# An antibody Fv against DndE, variant by variant

Target, the bacterial DNA sulfur modification protein DndE: MIVKQIRLSQKAKERLSRLKSRTGINNWNVLCRWALCYSLKQGTIPANIEFGEESNLEMSWYTFTGENSEIYDSLMIAWCKKMGLETDSKTLAKYFRLNLERGISYLAGTKFITNIDDLLQLVMEG

Starting Fv: VH: QVELVQSGAEVKKPGESLKISCKGSGYSFTSRFIGWVRQAPGKGLEWMGIINPALSTTRYSPSFQGQVTISADKSISTAYLQWSSLKASDTAMYYCATKEEKPGPLEYWGQGTLVTVSS VL: DIALTQPASVSGSPGQSITISCTGTSSDTGVKFVISWYQQHPGKAPKLMIYDDDERASGVSNRFSGSKSGNTASLTISGLQAEDEADYYCSSYILRRKIIVFGGGTKLTVL

Computed backbone of the complex, before any changes:
Amino acid sequence: MIVKQIRLSQKAKERLSRLKSRTGINNWNVLCRWALCYSLKQGTIPANIEFGEESNLEMSWYTFTGENSEIYDSLMIAWCKKMGLETDSKTLAKYFRLNLERGISYLAGTKFITNIDDLLQLVMEG
Amino acid sequence: QVELVQSGAEVKKPGESLKISCKGSGYSFTSRFIGWVRQAPGKGLEWMGIINPALSTTRYSPSFQGQVTISADKSISTAYLQWSSLKASDTAMYYCATKEEKPGPLEYWGQGTLVTVSS
Amino acid sequence: DIALTQPASVSGSPGQSITISCTGTSSDTGVKFVISWYQQHPGKAPKLMIYDDDERASGVSNRFSGSKSGNTASLTISGLQAEDEADYYCSSYILRRKIIVFGGGTKLTVL
Repeated sequence: MIVKQIRLSQKAKERLSRLKSRTGINNWNVLCRWALCYSLKQGTIPANIEFGEESNLEMSWYTFTGENSEIYDSLMIAWCKKMGLETDSKTLAKYFRLNLERGISYLAGTKFITNIDDLLQLVMEG
Repeated sequence: QVELVQSGAEVKKPGESLKISCKGSGYSFTSRFIGWVRQAPGKGLEWMGIINPALSTTRYSPSFQGQVTISADKSISTAYLQWSSLKASDTAMYYCATKEEKPGPLEYWGQGTLVTVSS
Repeated sequence: DIALTQPASVSGSPGQSITISCTGTSSDTGVKFVISWYQQHPGKAPKLMIYDDDERASGVSNRFSGSKSGNTASLTISGLQAEDEADYYCSSYILRRKIIVFGGGTKLTVL
């Protein structure tokens, strides 16, 4: 378990609402899983930024992962190792949120995505 | 805040090697790509390639593949453009610029390095 | 074959509005052009003005606006000023090829 509770910035919540409208994916946890995985794929290390104002959107770790909690634990550990980062609990939690917020920003911020097929193309090619 | 500072102007002869530099500051160097752009005297902008400094992975424009080498040293926040054997047609202004890895622009540009190759 | 085509030059008087066009062509099917615009004064580095077709970069005057219809993008400069005299380039990132393409550039003269 990387974190007990996942809380998103107000900007991330607004971006997720736009992404829901464009893709037809209604569940926050599904959109968040797509966003995390897209950010982890990019090969750069997200900058250590301040997220600003917190939103009222939060979910437990197990709501985010479903039955696959250990897979996401392993994914974060492997990613941090690949990027030359420490794998202590503080670092894992930090980069989990940085990648989640960045992934949401990337997917919501592009004019390339107007439907779910465009999202698939971006993830496969980009 | 984001700043790219390039090495100084170069005057070279054909056949000589050259390595010019682009040093980034005011941001996390491994959080962005660095692209290189050529501008021949009185001509337009030409994209040469990009590098991901976090992994040292590169992509070249087809027009420049095999003609230059792009590299980076993330420990000193510096990207490089390198020729093994300069030609007179390499005379140009060379810019570096940052890019996010998502589809998007070259955001912040260095001041340019003028390279003059004459016999 | 992927290209961005711009007029070689445009001109206008102070206070007028002018538009610079950028038309994308491709031999590949399904290419989407997402356009950025750069301003370059003589002897200076390019400066990002517009990205994602119509978004102004930070610190760019609202006199600059971008639009796109089909494969033709437009940069509009309203309230033209002498300092706007420069070269303007359009550019696109091509997702499928993972390359960046520039237009040939447009020289704006303020008369």

The site includes two DndE loops, G43–A47 and T110–T114, and helical residues such as Y38, Y106, D118 and L122. The heavy chain covers the first loop and Y106, while the light chain faces the second loop and D118–E125.

All structures and binding changes here are computed predictions, not measurements. Numbering runs sequentially along each chain, and residues without a heavy-chain or light-chain label belong to DndE. Each variant is built on, and compared with, the best design so far, called the baseline.

## CDR-H3, CDR-H2 and CDR-L2

The first variant is heavy-chain K102→I + light-chain D53→E. The lysine lies against Y106, and the aspartate grazes K111. The pair is predicted to boost binding greatly and becomes the baseline. The isoleucine rests on Q42 and hydrogen-bonds to it through its own backbone, while heavy-chain E101 gains a bond to Y38. The new glutamate still only grazes K111, so a better-seated CDR-H3 is plausible, though neither substitution is tested alone.

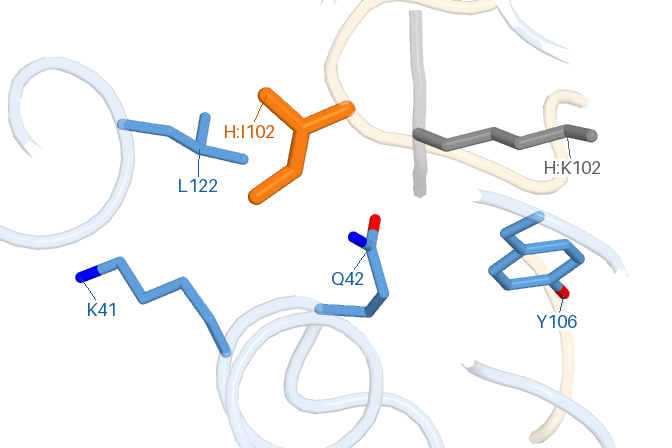
Heavy-chain K102→I, with the old side chain in gray, the new in orange, and target K41, Q42, Y106 and L122 in blue. These views use one predicted model apiece and draw its polar contacts as dashes; the text goes by what most predictions agree on, which may be fewer bonds.

In heavy-chain P103→V + light-chain D54→E, the proline touches F112 and the aspartate forms a salt bridge with K111. The variant ranks about level, so the baseline stays. Valine also reaches L122 and glutamate keeps the bridge, but heavy-chain I102 loses its packing against Q42, perhaps offsetting the gain.

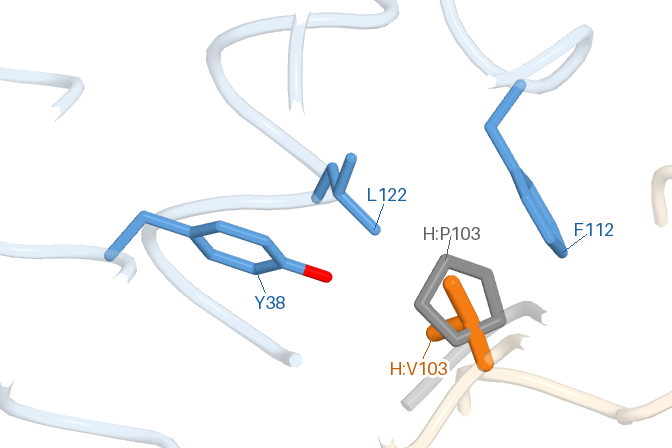
Heavy-chain P103→V beside target Y38, F112 and L122.

Heavy-chain A54→Y + heavy-chain R59→Y replaces an alanine against I45 and an arginine with no lasting target contact. It scores far below the baseline. Heavy-chain Y54 keeps I45 and hydrogen-bonds to the M83 backbone, while the other tyrosine finds no partner. Heavy-chain I102 loses its hold on Q42, suggesting that bulk in CDR-H2 disturbs the fit elsewhere.

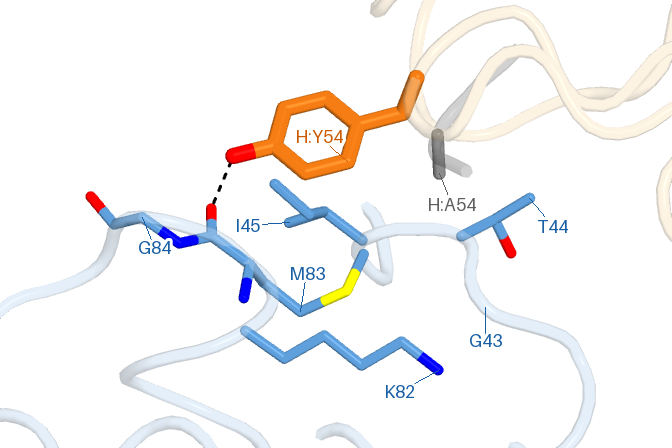
Heavy-chain A54→Y near target I45, K82 and M83.

Heavy-chain E100→P + heavy-chain P103→D changes residues resting on Y106 and F112, respectively. This is expected to hurt. The new proline's backbone bonds to Y106, and the aspartate bonds to Y38 as heavy-chain E101 lets go of it. Trading a nonpolar contact for a charge that is costly to remove from water may contribute.

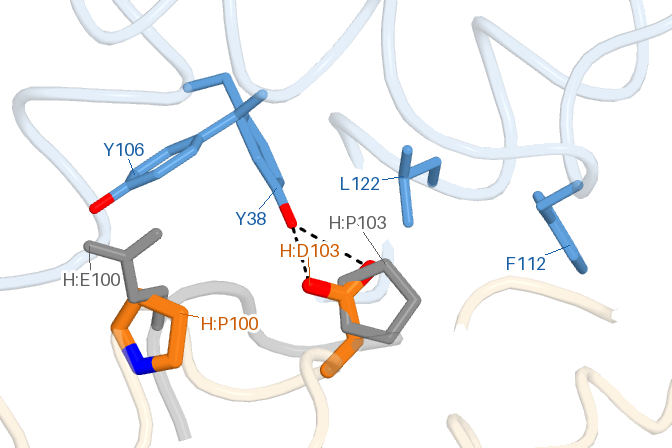
Heavy-chain E100→P + heavy-chain P103→D among target Y38, Y106, F112 and L122.

## CDR-H1 and the light-chain flank

Next comes heavy-chain T30→F + light-chain L95→A. The threonine shares a backbone hydrogen bond with I45, and the leucine sits against Q121 and L122. The variant ranks lower. Phenylalanine keeps the bond and adds contact with I45, whereas alanine merely brushes E125. Lost hydrophobic cover over L122 is the likelier cause.

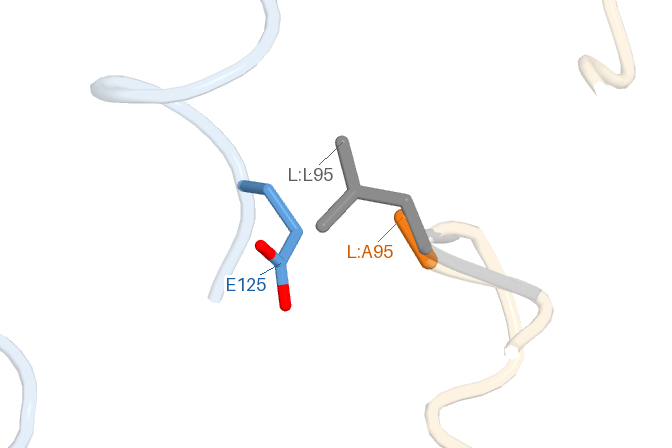
Light-chain L95→A near target E125, with the old binder superimposed on the new pose.

In heavy-chain E100→M + light-chain K32→V, the glutamate contacts Y106. The lysine hydrogen-bonds to T114 and the F112 backbone and pairs with D118. Together the substitutions are predicted to diminish binding. Methionine stays on Y106 and adds a backbone bond, but valine holds no stable contact, which points to the loss of lysine's polar network.

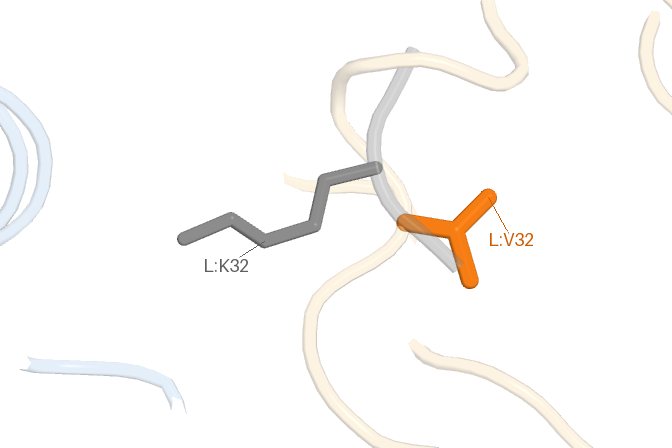
Light-chain K32→V, with the old binder superimposed on the new pose and no target residue near enough to draw.

## The aromatic patch around Y38 and Y106

Heavy-chain E101→H + heavy-chain P103→A alters a glutamate that bonds to Y38 and touches Y106, plus the proline on F112. It ranks higher and becomes the baseline. Histidine keeps the hydrogen bond while nestling against Y38, Y106 and T110, and alanine retains F112. A polar ring probably suits these tyrosines better than a carboxylate does, although removing proline may also let the loop settle.

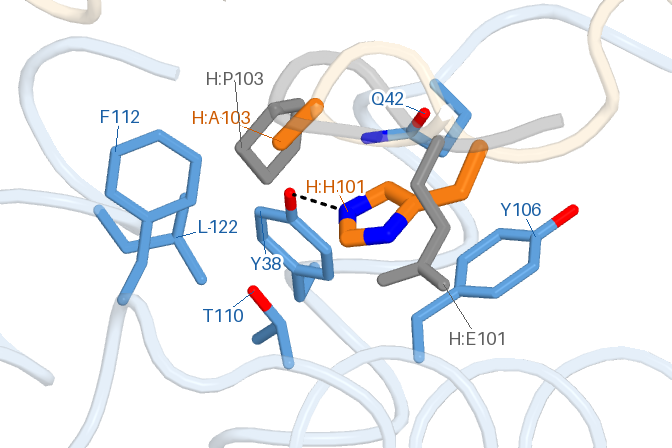
Heavy-chain E101→H + heavy-chain P103→A among target Y38, Y106, T110 and F112.

Heavy-chain F33→Q + heavy-chain H101→I exchanges a phenylalanine lying on T44 and that histidine among the tyrosines. The result is predicted to be damaging. Glutamine scarcely reaches T44, and isoleucine keeps only Y106, its side chain unable to hydrogen-bond to Y38. Either missing ring could be responsible.

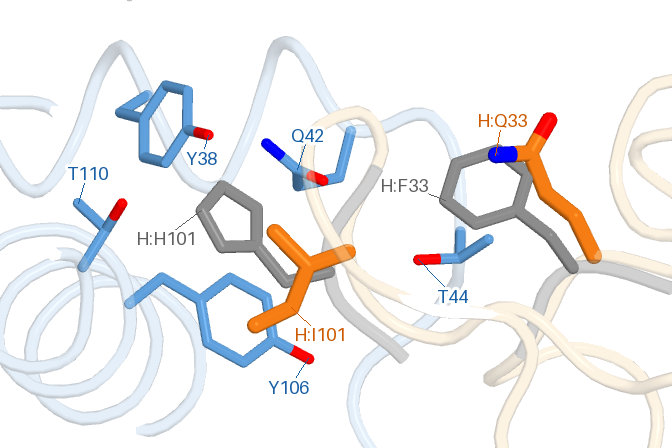
Heavy-chain F33→Q + heavy-chain H101→I with target Y38, T44, Y106 and T110.

## The edges of the site

In heavy-chain L55→M + light-chain G30→Y, the leucine contacts G43, K82 and M83, and the glycine skims Q121. The pair is predicted to be tolerated, without displacing the baseline. Methionine retains K82 and M83, and tyrosine only brushes D118 and Q121, so little new surface seems to be buried.

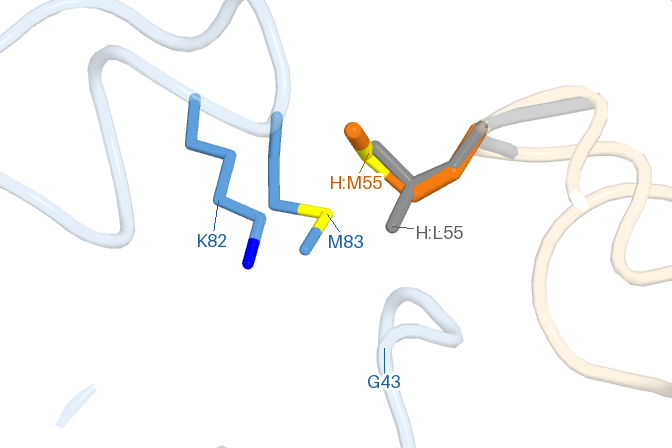
Heavy-chain L55→M beside target G43, K82 and M83.

Light-chain E53→D + light-chain K98→R changes a glutamate now resting on K111 and a lysine just within reach of E125. The ranking hardly moves, and the baseline stands. Aspartate keeps the K111 contact. Arginine bonds to the E125 backbone but approaches the positive K41, effects that may cancel.

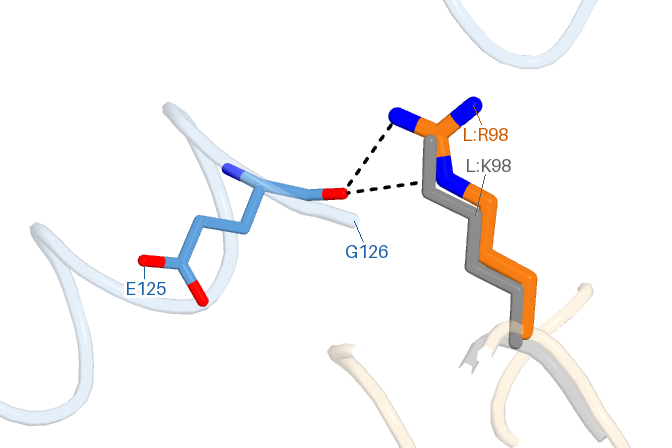
Light-chain K98→R near target E125 and G126.

## The T110–T114 loop

Heavy-chain A103→N + light-chain K32→R replaces two residues touching F112. The lysine also bonds to T114 and the K111 and F112 backbones, and pairs with D118. The variant scores about even and is not kept. Asparagine bonds to T110 and touches L122. Arginine preserves all but the T114 bond, suggesting that another long cation can fill this role.

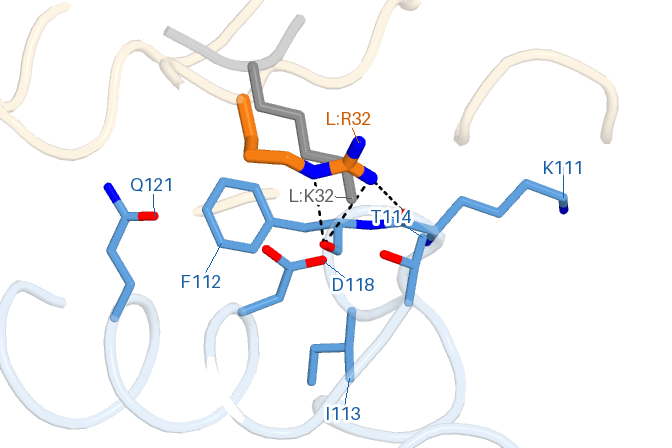
Light-chain K32→R with target K111, F112, T114 and D118.

Heavy-chain F33→T + light-chain K32→V revisits the ring on T44 and the lysine linking this loop to D118. It scores below the baseline. Threonine makes only glancing contact with T44, and valine touches F112 without any of lysine's polar bonds. Both side chains appear too short, and valine also lacks the charge.

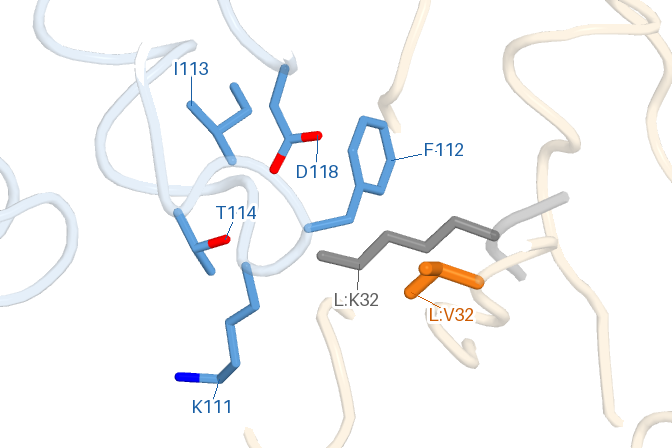
Light-chain K32→V facing target K111–T114 and D118.

In heavy-chain H101→I + light-chain D52→L, the histidine contacts Y38, Y106 and T110. The aspartate touches T110 and holds K111 through hydrogen bonds and a salt bridge. Predicted binding is greatly diminished. Isoleucine keeps only Y106, and leucine simply leans on K111. Stripping polar bonds from both chains at once may explain the size of the drop.

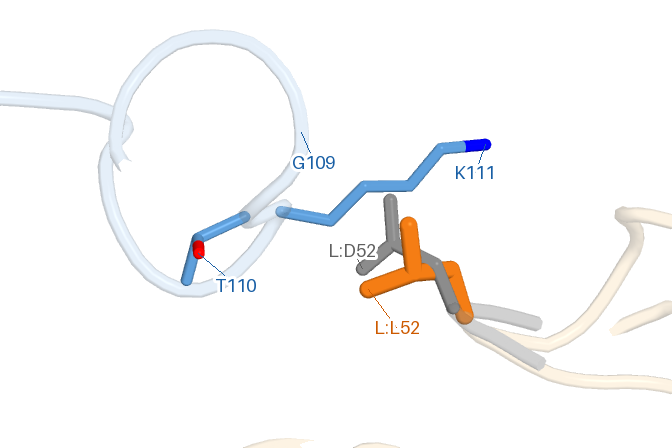
Light-chain D52→L beside target G109, T110 and K111.

Heavy-chain S31→W + light-chain K32→W replaces a serine against A47 and the lysine paired with D118. It ranks far lower. The heavy-chain tryptophan covers P46 and A47, and the light-chain one F112 and L122. Lysine's bonds vanish, however, and several heavy-chain contacts slip. Added bulk apparently cannot replace matched charge and hydrogen bonding.

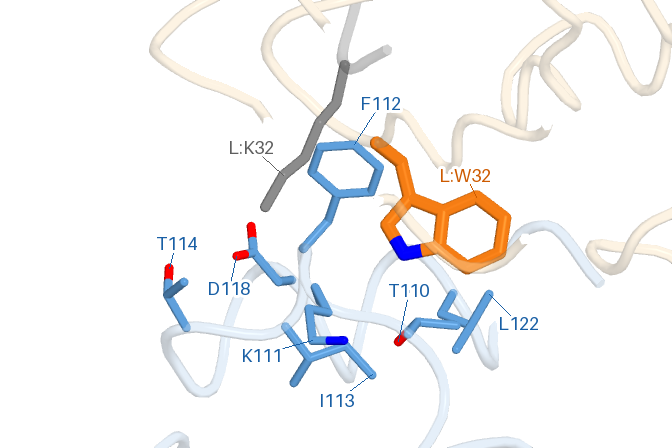
Light-chain K32→W among target K111, F112, D118 and L122.

## CDR-L3 and the G43–A47 loop

With light-chain D54→K + light-chain L95→W, the outgoing aspartate pairs with K111 and the leucine contacts F112, Q121 and L122. The change is predicted to be tolerated, and the baseline remains. Lysine puts a like charge near K111, which also loses its bridge to light-chain D52. Tryptophan spreads over Y38, L122 and E125 and may compensate, but the contacts do not clearly explain the tie.

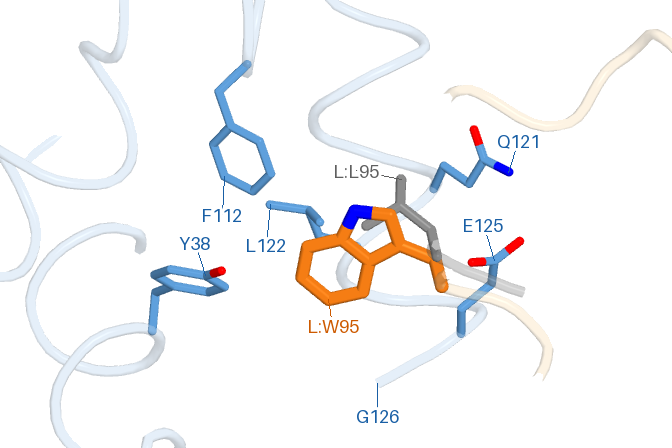
Light-chain L95→W with target Y38, F112, L122 and E125.

Heavy-chain T30→L + light-chain R96→K changes residues lying against I45 and E125, respectively. It ranks alongside the baseline and is set aside. Leucine keeps both the I45 contact and the backbone bond, which needs no particular side chain. Lysine only skims Q121 and E125, hinting that the arginine contributes little.

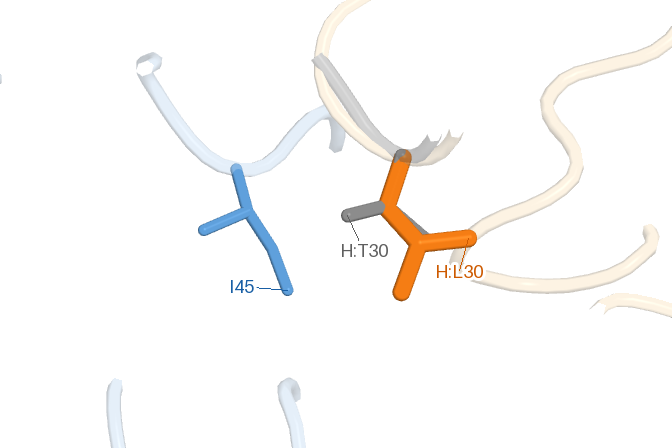
Heavy-chain T30→L beside target I45.

In heavy-chain F33→R + heavy-chain E100→P, the phenylalanine sits on T44, while the glutamate lies against Y106 and bonds to it through its backbone. The pair is expected to hurt. Arginine bonds to the Q42 backbone instead, and proline keeps only the bond to Y106. Neighboring contacts with T44, I45 and A47 fade, suggesting a looser fit along this loop.

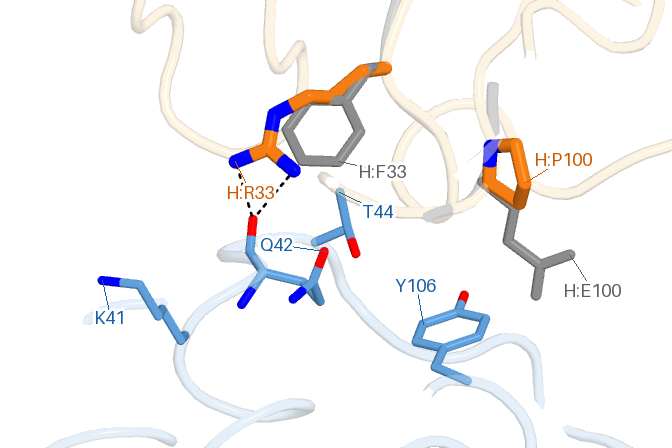
Heavy-chain F33→R + heavy-chain E100→P near target K41, Q42, T44 and Y106.

## The whole interface

The best design carries heavy-chain E101→H + heavy-chain K102→I + heavy-chain P103→A + light-chain D53→E. It ranks far higher than the start, and its interface is predicted with confidence.

Its sequence: VH: QVELVQSGAEVKKPGESLKISCKGSGYSFTSRFIGWVRQAPGKGLEWMGIINPALSTTRYSPSFQGQVTISADKSISTAYLQWSSLKASDTAMYYCATKEHIAGPLEYWGQGTLVTVSS VL: DIALTQPASVSGSPGQSITISCTGTSSDTGVKFVISWYQQHPGKAPKLMIYDEDERASGVSNRFSGSKSGNTASLTISGLQAEDEADYYCSSYILRRKIIVFGGGTKLTVL

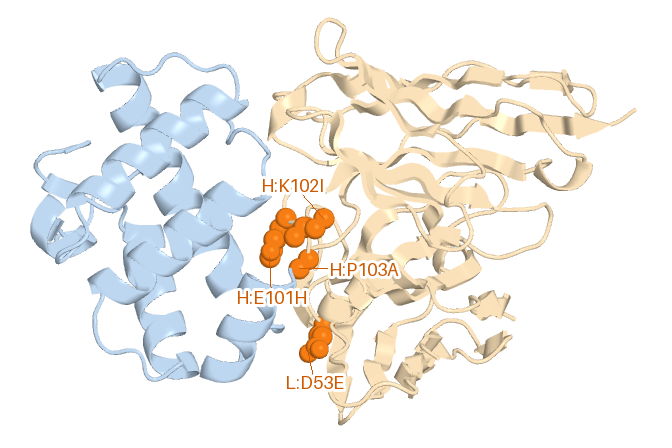
The final complex, with DndE in pale blue, the Fv in pale orange and the substituted side chains as orange spheres.

Because substitutions come in pairs, preferences at single positions are inferences. At the center, the predictions favor a hydrogen-bonding ring at heavy-chain 101, against Y38 and Y106, and isoleucine at heavy-chain 102, against Q42. Heavy-chain 103 accepts several compact, uncharged residues. Around them, the predictions favor a long cation at light-chain 32 for D118 and the nearby backbone, aspartate at light-chain 52 for K111, a sizable hydrophobic residue at light-chain 95 for L122, and phenylalanine at heavy-chain 33 for T44.

Conservative swaps at the edges make little predicted difference. The predictions argue against replacing the polar anchors with hydrophobic residues, adding paired tyrosines to CDR-H2, or placing proline at heavy-chain 100. A new local contact is worth having only if the rest of the interface stays seated.